Target, a nucleotidyl transferase of the AbiEii/AbiGii toxin family from Bacillota: MKDFYDIYYLATAFDFEGRNLQQAIYETLSNRGTPCEKDSVAVIARLAEDNEIHKRWDNFCQRTLKYELDLTEVVNTIIDLTLPPYQSIIDEEEFFRNWSHKDSKYV

Starting binder, an 85-residue minibinder: MSEELRERIERLKELKKAYKNVFEFLYDFAKLLFILAEEKTEDEEEKEELERMFEEWEEYGDEGMEEMIEDLEEIIEKLEEELEQ

Modelled complex:
Amino acid sequence: MKDFYDIYYLATAFDFEGRNLQQAIYETLSNRGTPCEKDSVAVIARLAEDNEIHKRWDNFCQRTLKYELDLTEVVNTIIDLTLPPYQSIIDEEEFFRNWSHKDSKYV
Amino acid sequence: MSEELRERIERLKELKKAYKNVFEFLYDFAKLLFILAEEKTEDEEEKEELERMFEEWEEYGDEGMEEMIEDLEEIIEKLEEELEQ
Repeated sequence: MKDFYDIYYLATAFDFEGRNLQQAIYETLSNRGTPCEKDSVAVIARLAEDNEIHKRWDNFCQRTLKYELDLTEVVNTIIDLTLPPYQSIIDEEEFFRNWSHKDSKYV
Repeated sequence: MSEELRERIERLKELKKAYKNVFEFLYDFAKLLFILAEEKTEDEEEKEELERMFEEWEEYGDEGMEEMIEDLEEIIEKLEEELEQ
């Protein structure tokens, strides 16, 4: 659960150049002994569908973060950050849009 | 009702099965995000905070994956017990 928080924090605190994010995802995939397909990353959204997982996330927030974060927002932010540049690799295209942390989207 | 519970159990089992690969991707990606964020930071206080977070992230390692798998197993077991009732 800390991993989800750390990615969420970076996505909400920093802007990123889309080309650099695409390269980062490409390097992650190139280190692949593990077949991480696009659908596997989207599987993270299923964590937010279960109310018991939400309860365990809420406990993590109170014990570790000292403030509340909605797991659905965290998961959606991670997916919004990763899938567009991931999809551009699958499409064999360069990705030039930039992540705006203020808008929580690529601009 | 029982069919919905069975479907929820199946989805959680599929998630548990896939979680190792997803965690490995996110772990590697987070490392590269920390590097990119540190390169953009000129404020020494922010840079020190990023370095502290990165050190904690490295120490957290596989324990986070094992905890999530154990949590999923506990949830599945609880739901399977409800299905028997």

The site is mostly helical. The target's Ile25, Leu29, Leu81 and Tyr86 form a nonpolar surface, with more hydrophobic patches at Ile7, Leu10, Phe14 and Phe16 and at Val43, Ile44 and Leu47. Charged residues, including Asp3, Asp50, Glu52 and Arg56, also line the site. The binder's first helix supplies most of the contacts, and its second helix adds others.

All structures and binding effects here are computed, not measured. Each variant is compared with the parent sequence, the best design up to that point.

## Variant 1: Phe25→Leu

Following Phe25→Leu, the binder is predicted to bind about as tightly as the parent sequence. Its Phe25 rests against the target's Ile25, Thr28, Leu29, Val41 and Tyr86, whereas the smaller leucine keeps only Ile25 and Tyr86. A few contacts elsewhere also lapse. A smaller hydrophobic side chain apparently suffices, but offers no gain, so Phe25 stays.

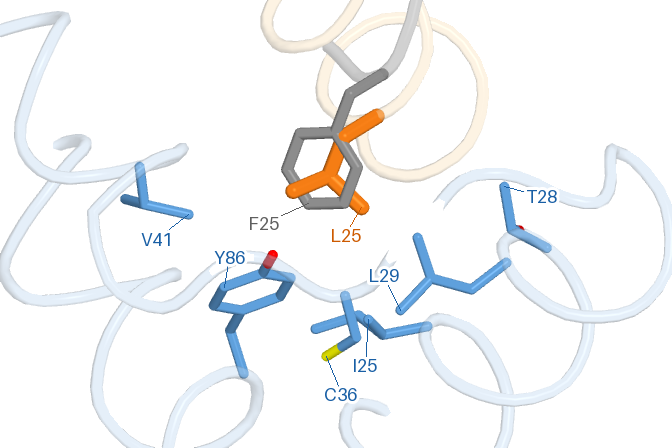
Phe25→Leu near the target's Ile25, Thr28, Leu29 and Tyr86, with the old side chain gray, the new one orange and target residues blue. Throughout, dashed lines are the polar contacts of just the one model drawn; the text follows the consensus of the predictions, so the two can differ.

## Variant 2: Leu36→Phe + Tyr60→Leu

The Leu36→Phe + Tyr60→Leu variant is predicted to bind much like the parent sequence. The new ring keeps leucine's contacts with the target's Phe16 and Asn20 and extends to Leu21 and Ala24. Binder Leu60 only grazes the target's Lys2 and Asp3, where tyrosine has no lasting contact. The binder's Phe29 and Ala37 lose some packing, which may offset the ring's longer reach. Neither mutation is kept.

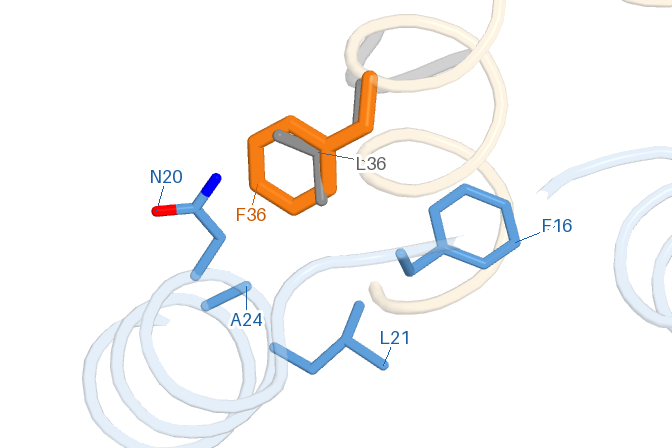
Leu36→Phe beside the target's Phe16, Asn20, Leu21 and Ala24.

## Variant 3: Leu26→Gln

For this binder, Leu26→Gln is predicted to be binding-neutral. Glutamine retains leucine's packing against the target's Phe4 and Ile7, reaches Ile44 and hydrogen-bonds to Asp3. That bond may just repay the cost of placing an amide among nonpolar groups. Leu26 stays.

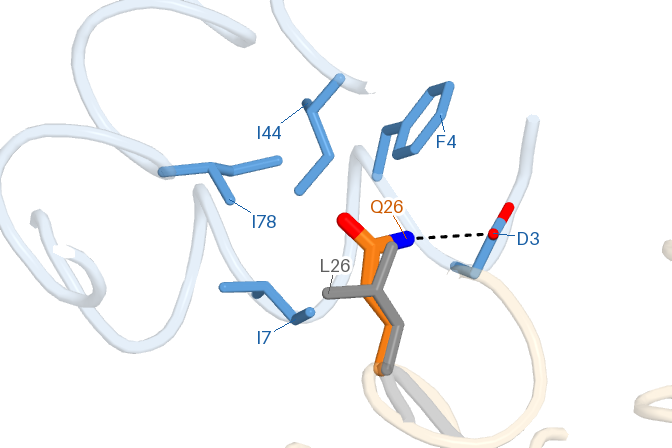
Leu26→Gln among the target's Asp3, Phe4, Ile7 and Ile44.

## Variant 4: Arg8→Gly + Tyr19→Phe

With Arg8→Gly + Tyr19→Phe, the binder is expected to hold the target about as tightly as before. Glycine gives up the salt bridge to the target's Asp50. Binder Phe19 settles against the target's Val43 and Leu47, whereas tyrosine only brushes Phe4. The changes could cancel, or each could matter little. Neither is carried forward.

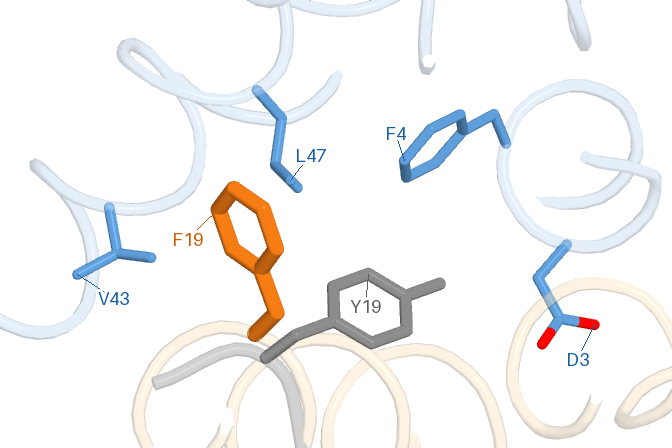
Tyr19→Phe near the target's Phe4, Val43 and Leu47.

## Variant 5: Leu72→Asn

The Leu72→Asn variant shows no real difference from the parent sequence in predicted binding. Binder Leu72 makes only glancing contact with the target's Ile53, and asparagine has no steady partner, so there is probably little to lose. Leu72 is retained.

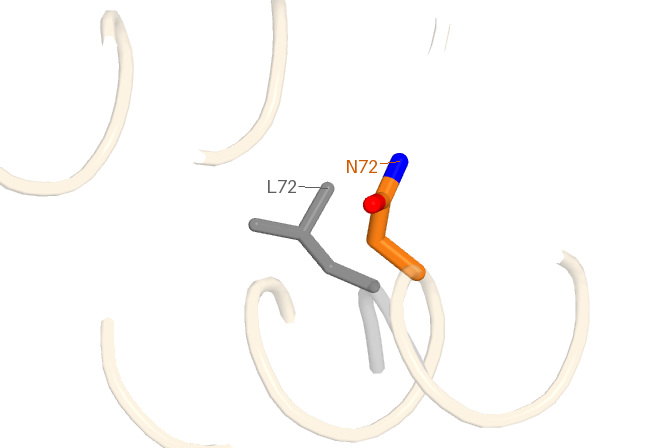
Leu72→Asn, with the old binder laid onto the new pose and no target residue close enough to draw.

## Variant 6: Arg8→Glu + Leu36→His

Together, Arg8→Glu + Leu36→His are predicted to be binding-neutral. Reversing the charge at binder position 8 removes the salt bridge to the target's Asp50, while histidine packs against the target's Phe16 and Asn20 as leucine does. Taken with variant 4, this suggests that the bridge is dispensable. The parent sequence is unchanged.

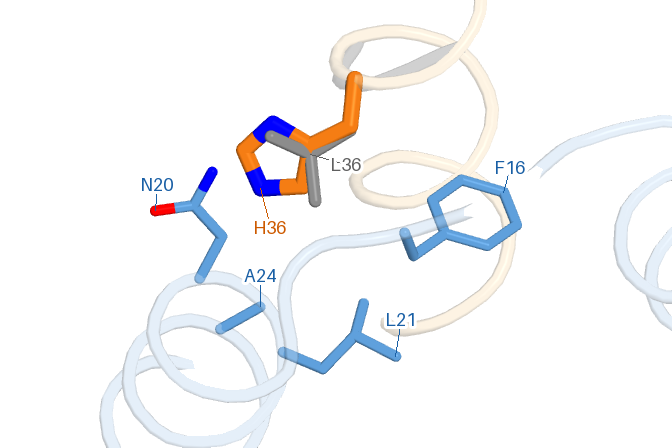
Leu36→His beside the target's Phe16 and Asn20.

## Variant 7: Glu74→Ser

Following Glu74→Ser, modelled binding is about as tight as the parent sequence's. The salt bridge to the target's Arg56 becomes a hydrogen bond to the same residue. Surface charge pairs compete with water and often contribute little, which may be the case here. Glu74 stays.

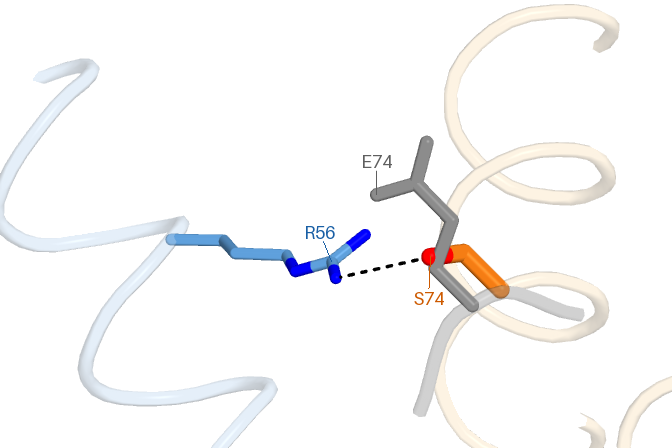
Glu74→Ser next to the target's Arg56.

## Variant 8: Glu24→Asp

The Glu24→Asp variant is predicted to be a stronger binder than the parent sequence. Binder Glu24 has no consistent target contact, but aspartate lies against the target's Arg32 and forms a salt bridge with it. The charge is the same, so the gain probably comes from geometry: the shorter, less flexible side chain may hold its carboxylate where the arginine can meet it. This variant becomes the parent sequence.

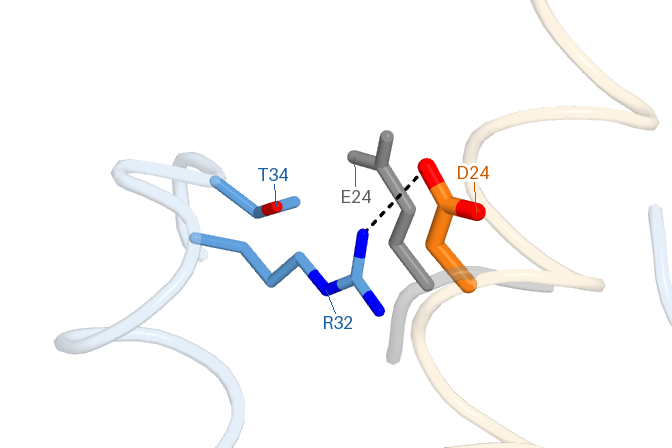
Glu24→Asp near the target's Arg32 and Thr34.

## Variant 9: Met53→Arg

For this binder, Met53→Arg is predicted to hinder binding. Methionine packs against the target's Asp6 and Tyr9. Arginine keeps only Tyr9 and forms no salt bridge with Asp6. The likely cost is lost packing plus an unpaired charge, perhaps made worse by the target's nearby Lys2. Met53 is retained.

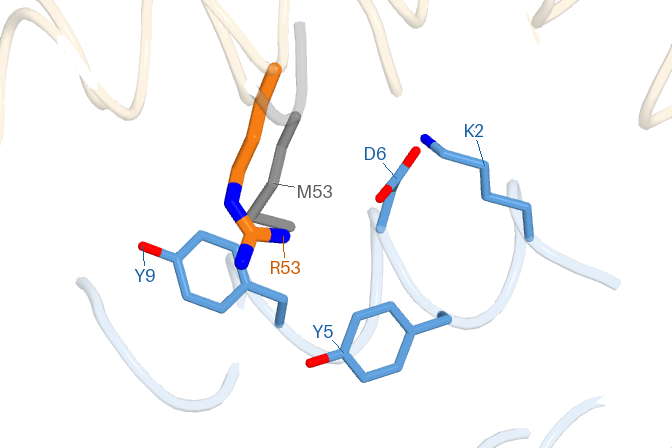
Met53→Arg near the target's Lys2, Tyr5, Asp6 and Tyr9.

## Variant 10: Phe34→His

After Phe34→His, the binder is expected to bind about as tightly as the parent sequence. Both rings pack against the target's Asp6 and Leu10, and histidine adds a hydrogen bond to Asp6. Binder Trp57 also gains contacts with the target's Lys2 and Asp3. The new bond may merely compensate for a less hydrophobic ring. Phe34 stays.

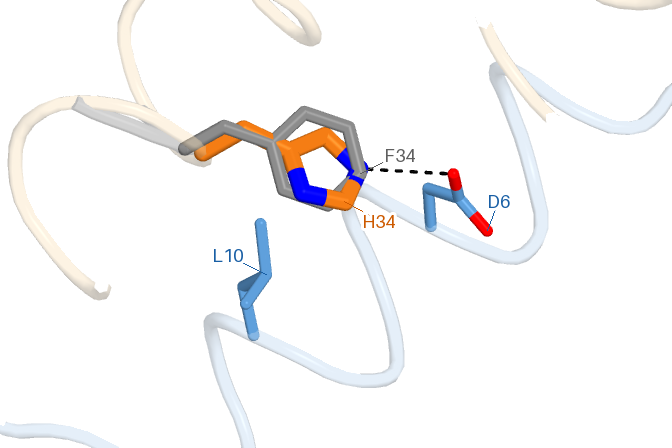
Phe34→His against the target's Asp6 and Leu10.

## Variant 11: Asp71→His

The Asp71→His variant is a stronger predicted binder than the parent sequence. Aspartate forms a salt bridge with the target's Arg56, and histidine instead packs against the target's Glu52. Removing a negative charge near Glu52 and Asp50 may relieve repulsion, while the ring offers more surface for packing. This variant is the new parent sequence, carrying Asp24 and His71.

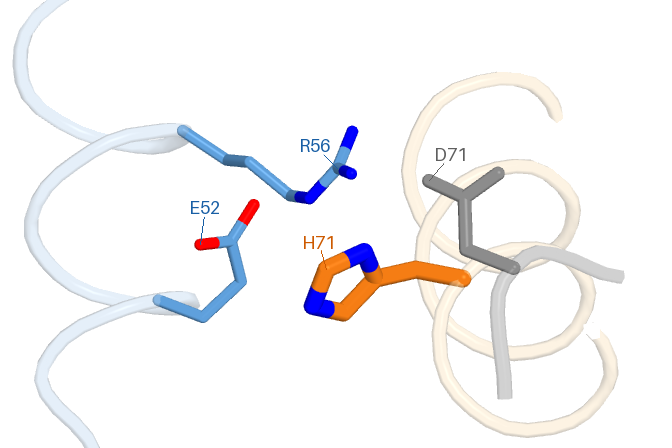
Asp71→His near the target's Glu52 and Arg56.

## Variant 12: Phe34→His

On the updated parent sequence, Phe34→His is predicted to be binding-neutral. Histidine again keeps the packing on the target's Asp6 and Leu10 and hydrogen-bonds to Asp6. Elsewhere, small gains accompany the loss of a salt bridge between binder Glu67 and target Arg56. This partly polar spot seems to accept either ring, and Phe34 remains.

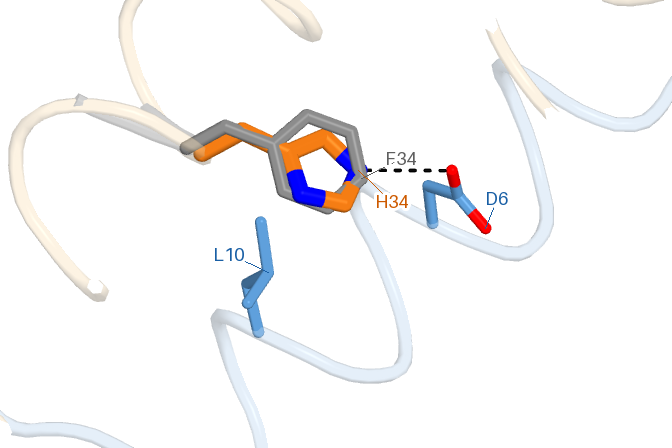
Phe34→His in the updated binder, beside the target's Asp6 and Leu10.

## Variant 13: Phe25→Arg

Following Phe25→Arg, the binder is predicted to bind far less tightly. In the current parent sequence, Phe25 packs against the target's Ile25, Thr28 and Leu29. Arginine loses these contacts and instead touches and hydrogen-bonds to the target's Ser40. A charged group is poorly suited to this nonpolar pocket, and the new bond appears to be no substitute for filling it. Phe25 stays.

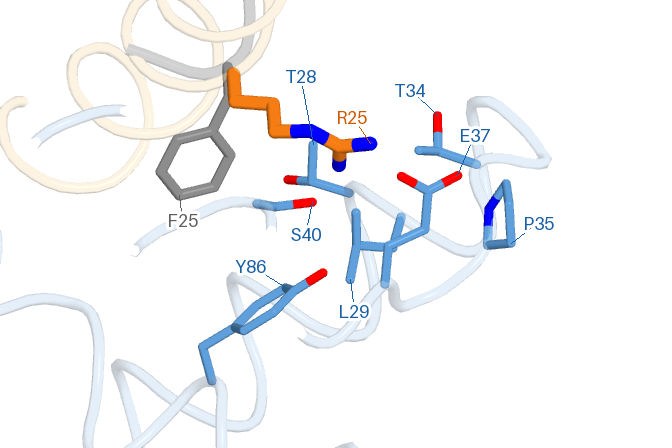
Phe25→Arg near the target's Thr28, Leu29, Ser40 and Tyr86.

## Variant 14: Phe25→His

The Phe25→His variant is predicted to be a much weaker binder than the parent sequence. Histidine touches the target's Leu29 and Thr34 but loses Ile25 and Thr28. The binder's pose shifts, and its Tyr19 and Phe23 lose contacts with the target's Val43, Leu47 and Asp50. Since leucine is tolerated in variant 1 and neither polar replacement is, hydrophobicity seems to matter more here than having a ring. Phe25 is kept.

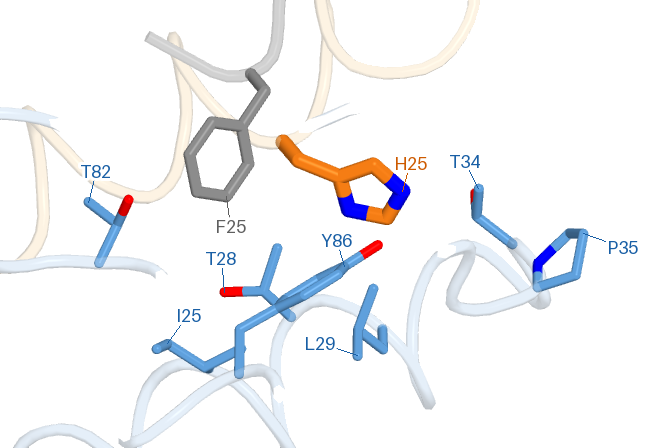
Phe25→His among the target's Ile25, Thr28, Leu29 and Thr34.

## Variant 15: Asp62→Ser

For this binder, Asp62→Ser leaves predicted binding about where it was. Both side chains only skim the target's Asp3. Removing a like charge might seem useful, but the contact is probably too marginal to matter. Asp62 stays.

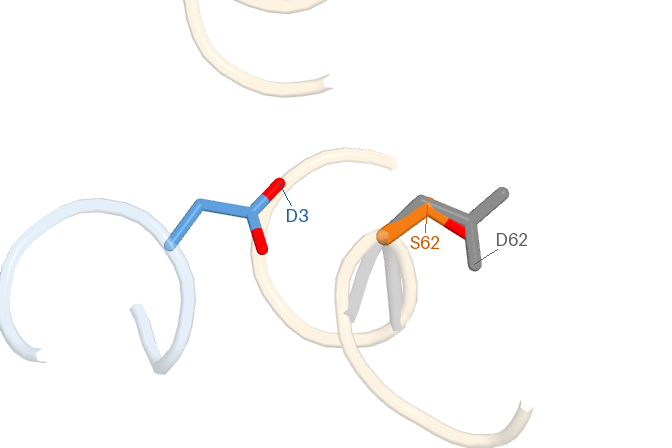
Asp62→Ser near the target's Asp3.

## Variant 16: Leu32→Arg + Lys40→Gln

With Leu32→Arg + Lys40→Gln, the binder is expected to bind about as tightly as the parent sequence. Binder Arg32 keeps leucine's contact with the target's Ala24 and adds a salt bridge to Glu27 and a hydrogen bond to Thr28. Binder Gln40 hydrogen-bonds to the backbone of the target's Asp15, a residue that lysine rests against. These polar bonds may only replace ones made with water. Neither mutation is adopted.

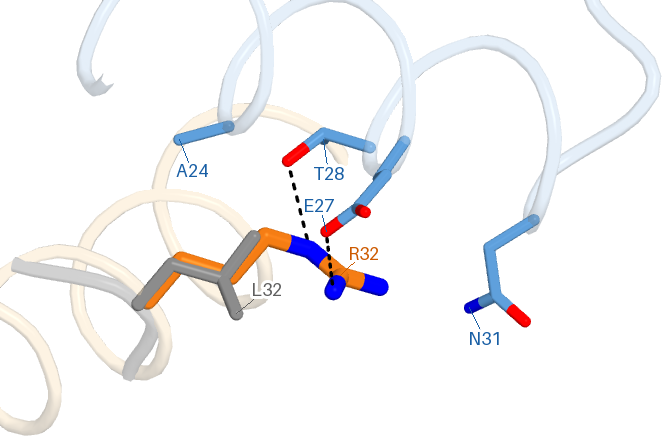
Leu32→Arg near the target's Ala24, Glu27 and Thr28.

## Variant 17: Ala18→Ser + Met68→Val

The Ala18→Ser + Met68→Val variant is predicted to bind more strongly than the parent sequence. Serine touches the target's Val43, as alanine does. Methionine lies against the target's Glu52, Ile53 and Arg56, while the compact valine packs against Leu47 and Ile53, an entirely nonpolar pairing. Binder Tyr19 trades its hydrogen bond with the target's Asp50 for one with the Leu47 backbone, and binder Val22 and Phe25 gain packing on the target's Val41 and Tyr86, respectively. Closer hydrophobic fit is a plausible explanation, but neither mutation is tested alone. Both are carried forward.

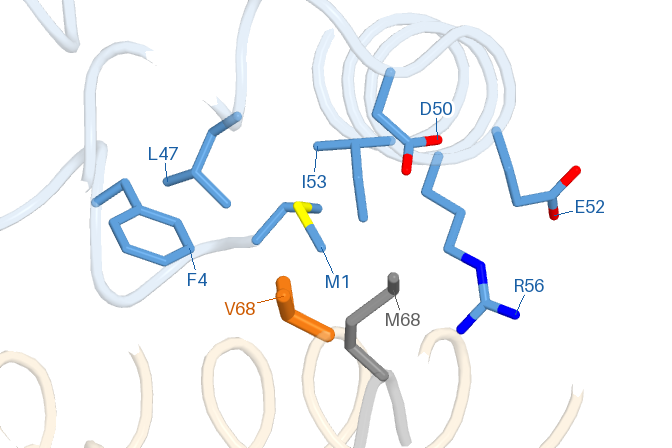
Met68→Val near the target's Leu47, Glu52, Ile53 and Arg56.

## The final design

The best design is variant 17, which carries Ala18→Ser + Glu24→Asp + Met68→Val + Asp71→His. It is predicted to bind far better than the starting binder, and its interface is modelled with confidence.

Final sequence: MSEELRERIERLKELKKSYKNVFDFLYDFAKLLFILAEEKTEDEEEKEELERMFEEWEEYGDEGMEEVIEHLEEIIEKLEEELEQ

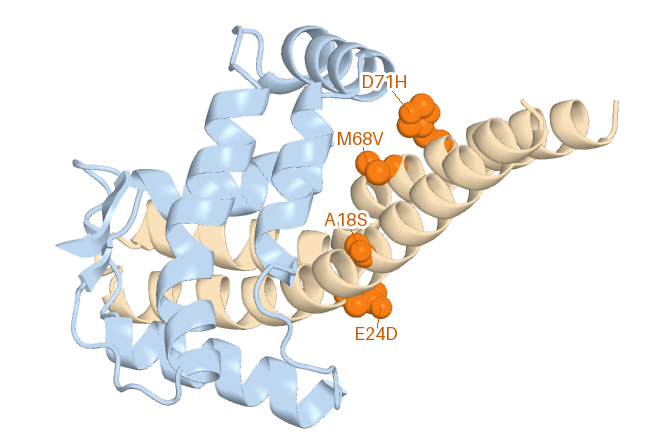
The final complex, with the target pale blue, the binder pale orange and the side chains that differ from the start as orange spheres.

## What this target wants

The predictions favor a hydrophobic face along the binder's first helix. The clearest requirement is a nonpolar side chain at position 25, phenylalanine or leucine, against the target's Ile25 and its neighbors. In the final model, binder Phe29 extends this packing, Tyr19 and Val22 cover the target's Val43 region, and Leu33, Leu36 and Ala37 meet its Phe16. Several of these are never varied, so their importance is inferred from contacts alone.

Around that core, the predictions favor aspartate over glutamate at binder position 24, facing the target's Arg32, and histidine over aspartate at 71, where it finally hydrogen-bonds to the target's Asp50 and packs against Glu52 and Ile53. Valine at 68, against the target's Leu47 and Ile53, is favored together with serine at 18. Methionine suits position 53, beside the target's Tyr9.

The substitutions to avoid are arginine or histidine at binder position 25 and arginine at 53. Positions 26 and 34 tolerate polar side chains that keep the packing and find a hydrogen-bond partner, and the changes tried at 8, 62, 72 and 74 make little difference. Extra hydrogen bonds or salt bridges alone are no reliable route to tighter predicted binding.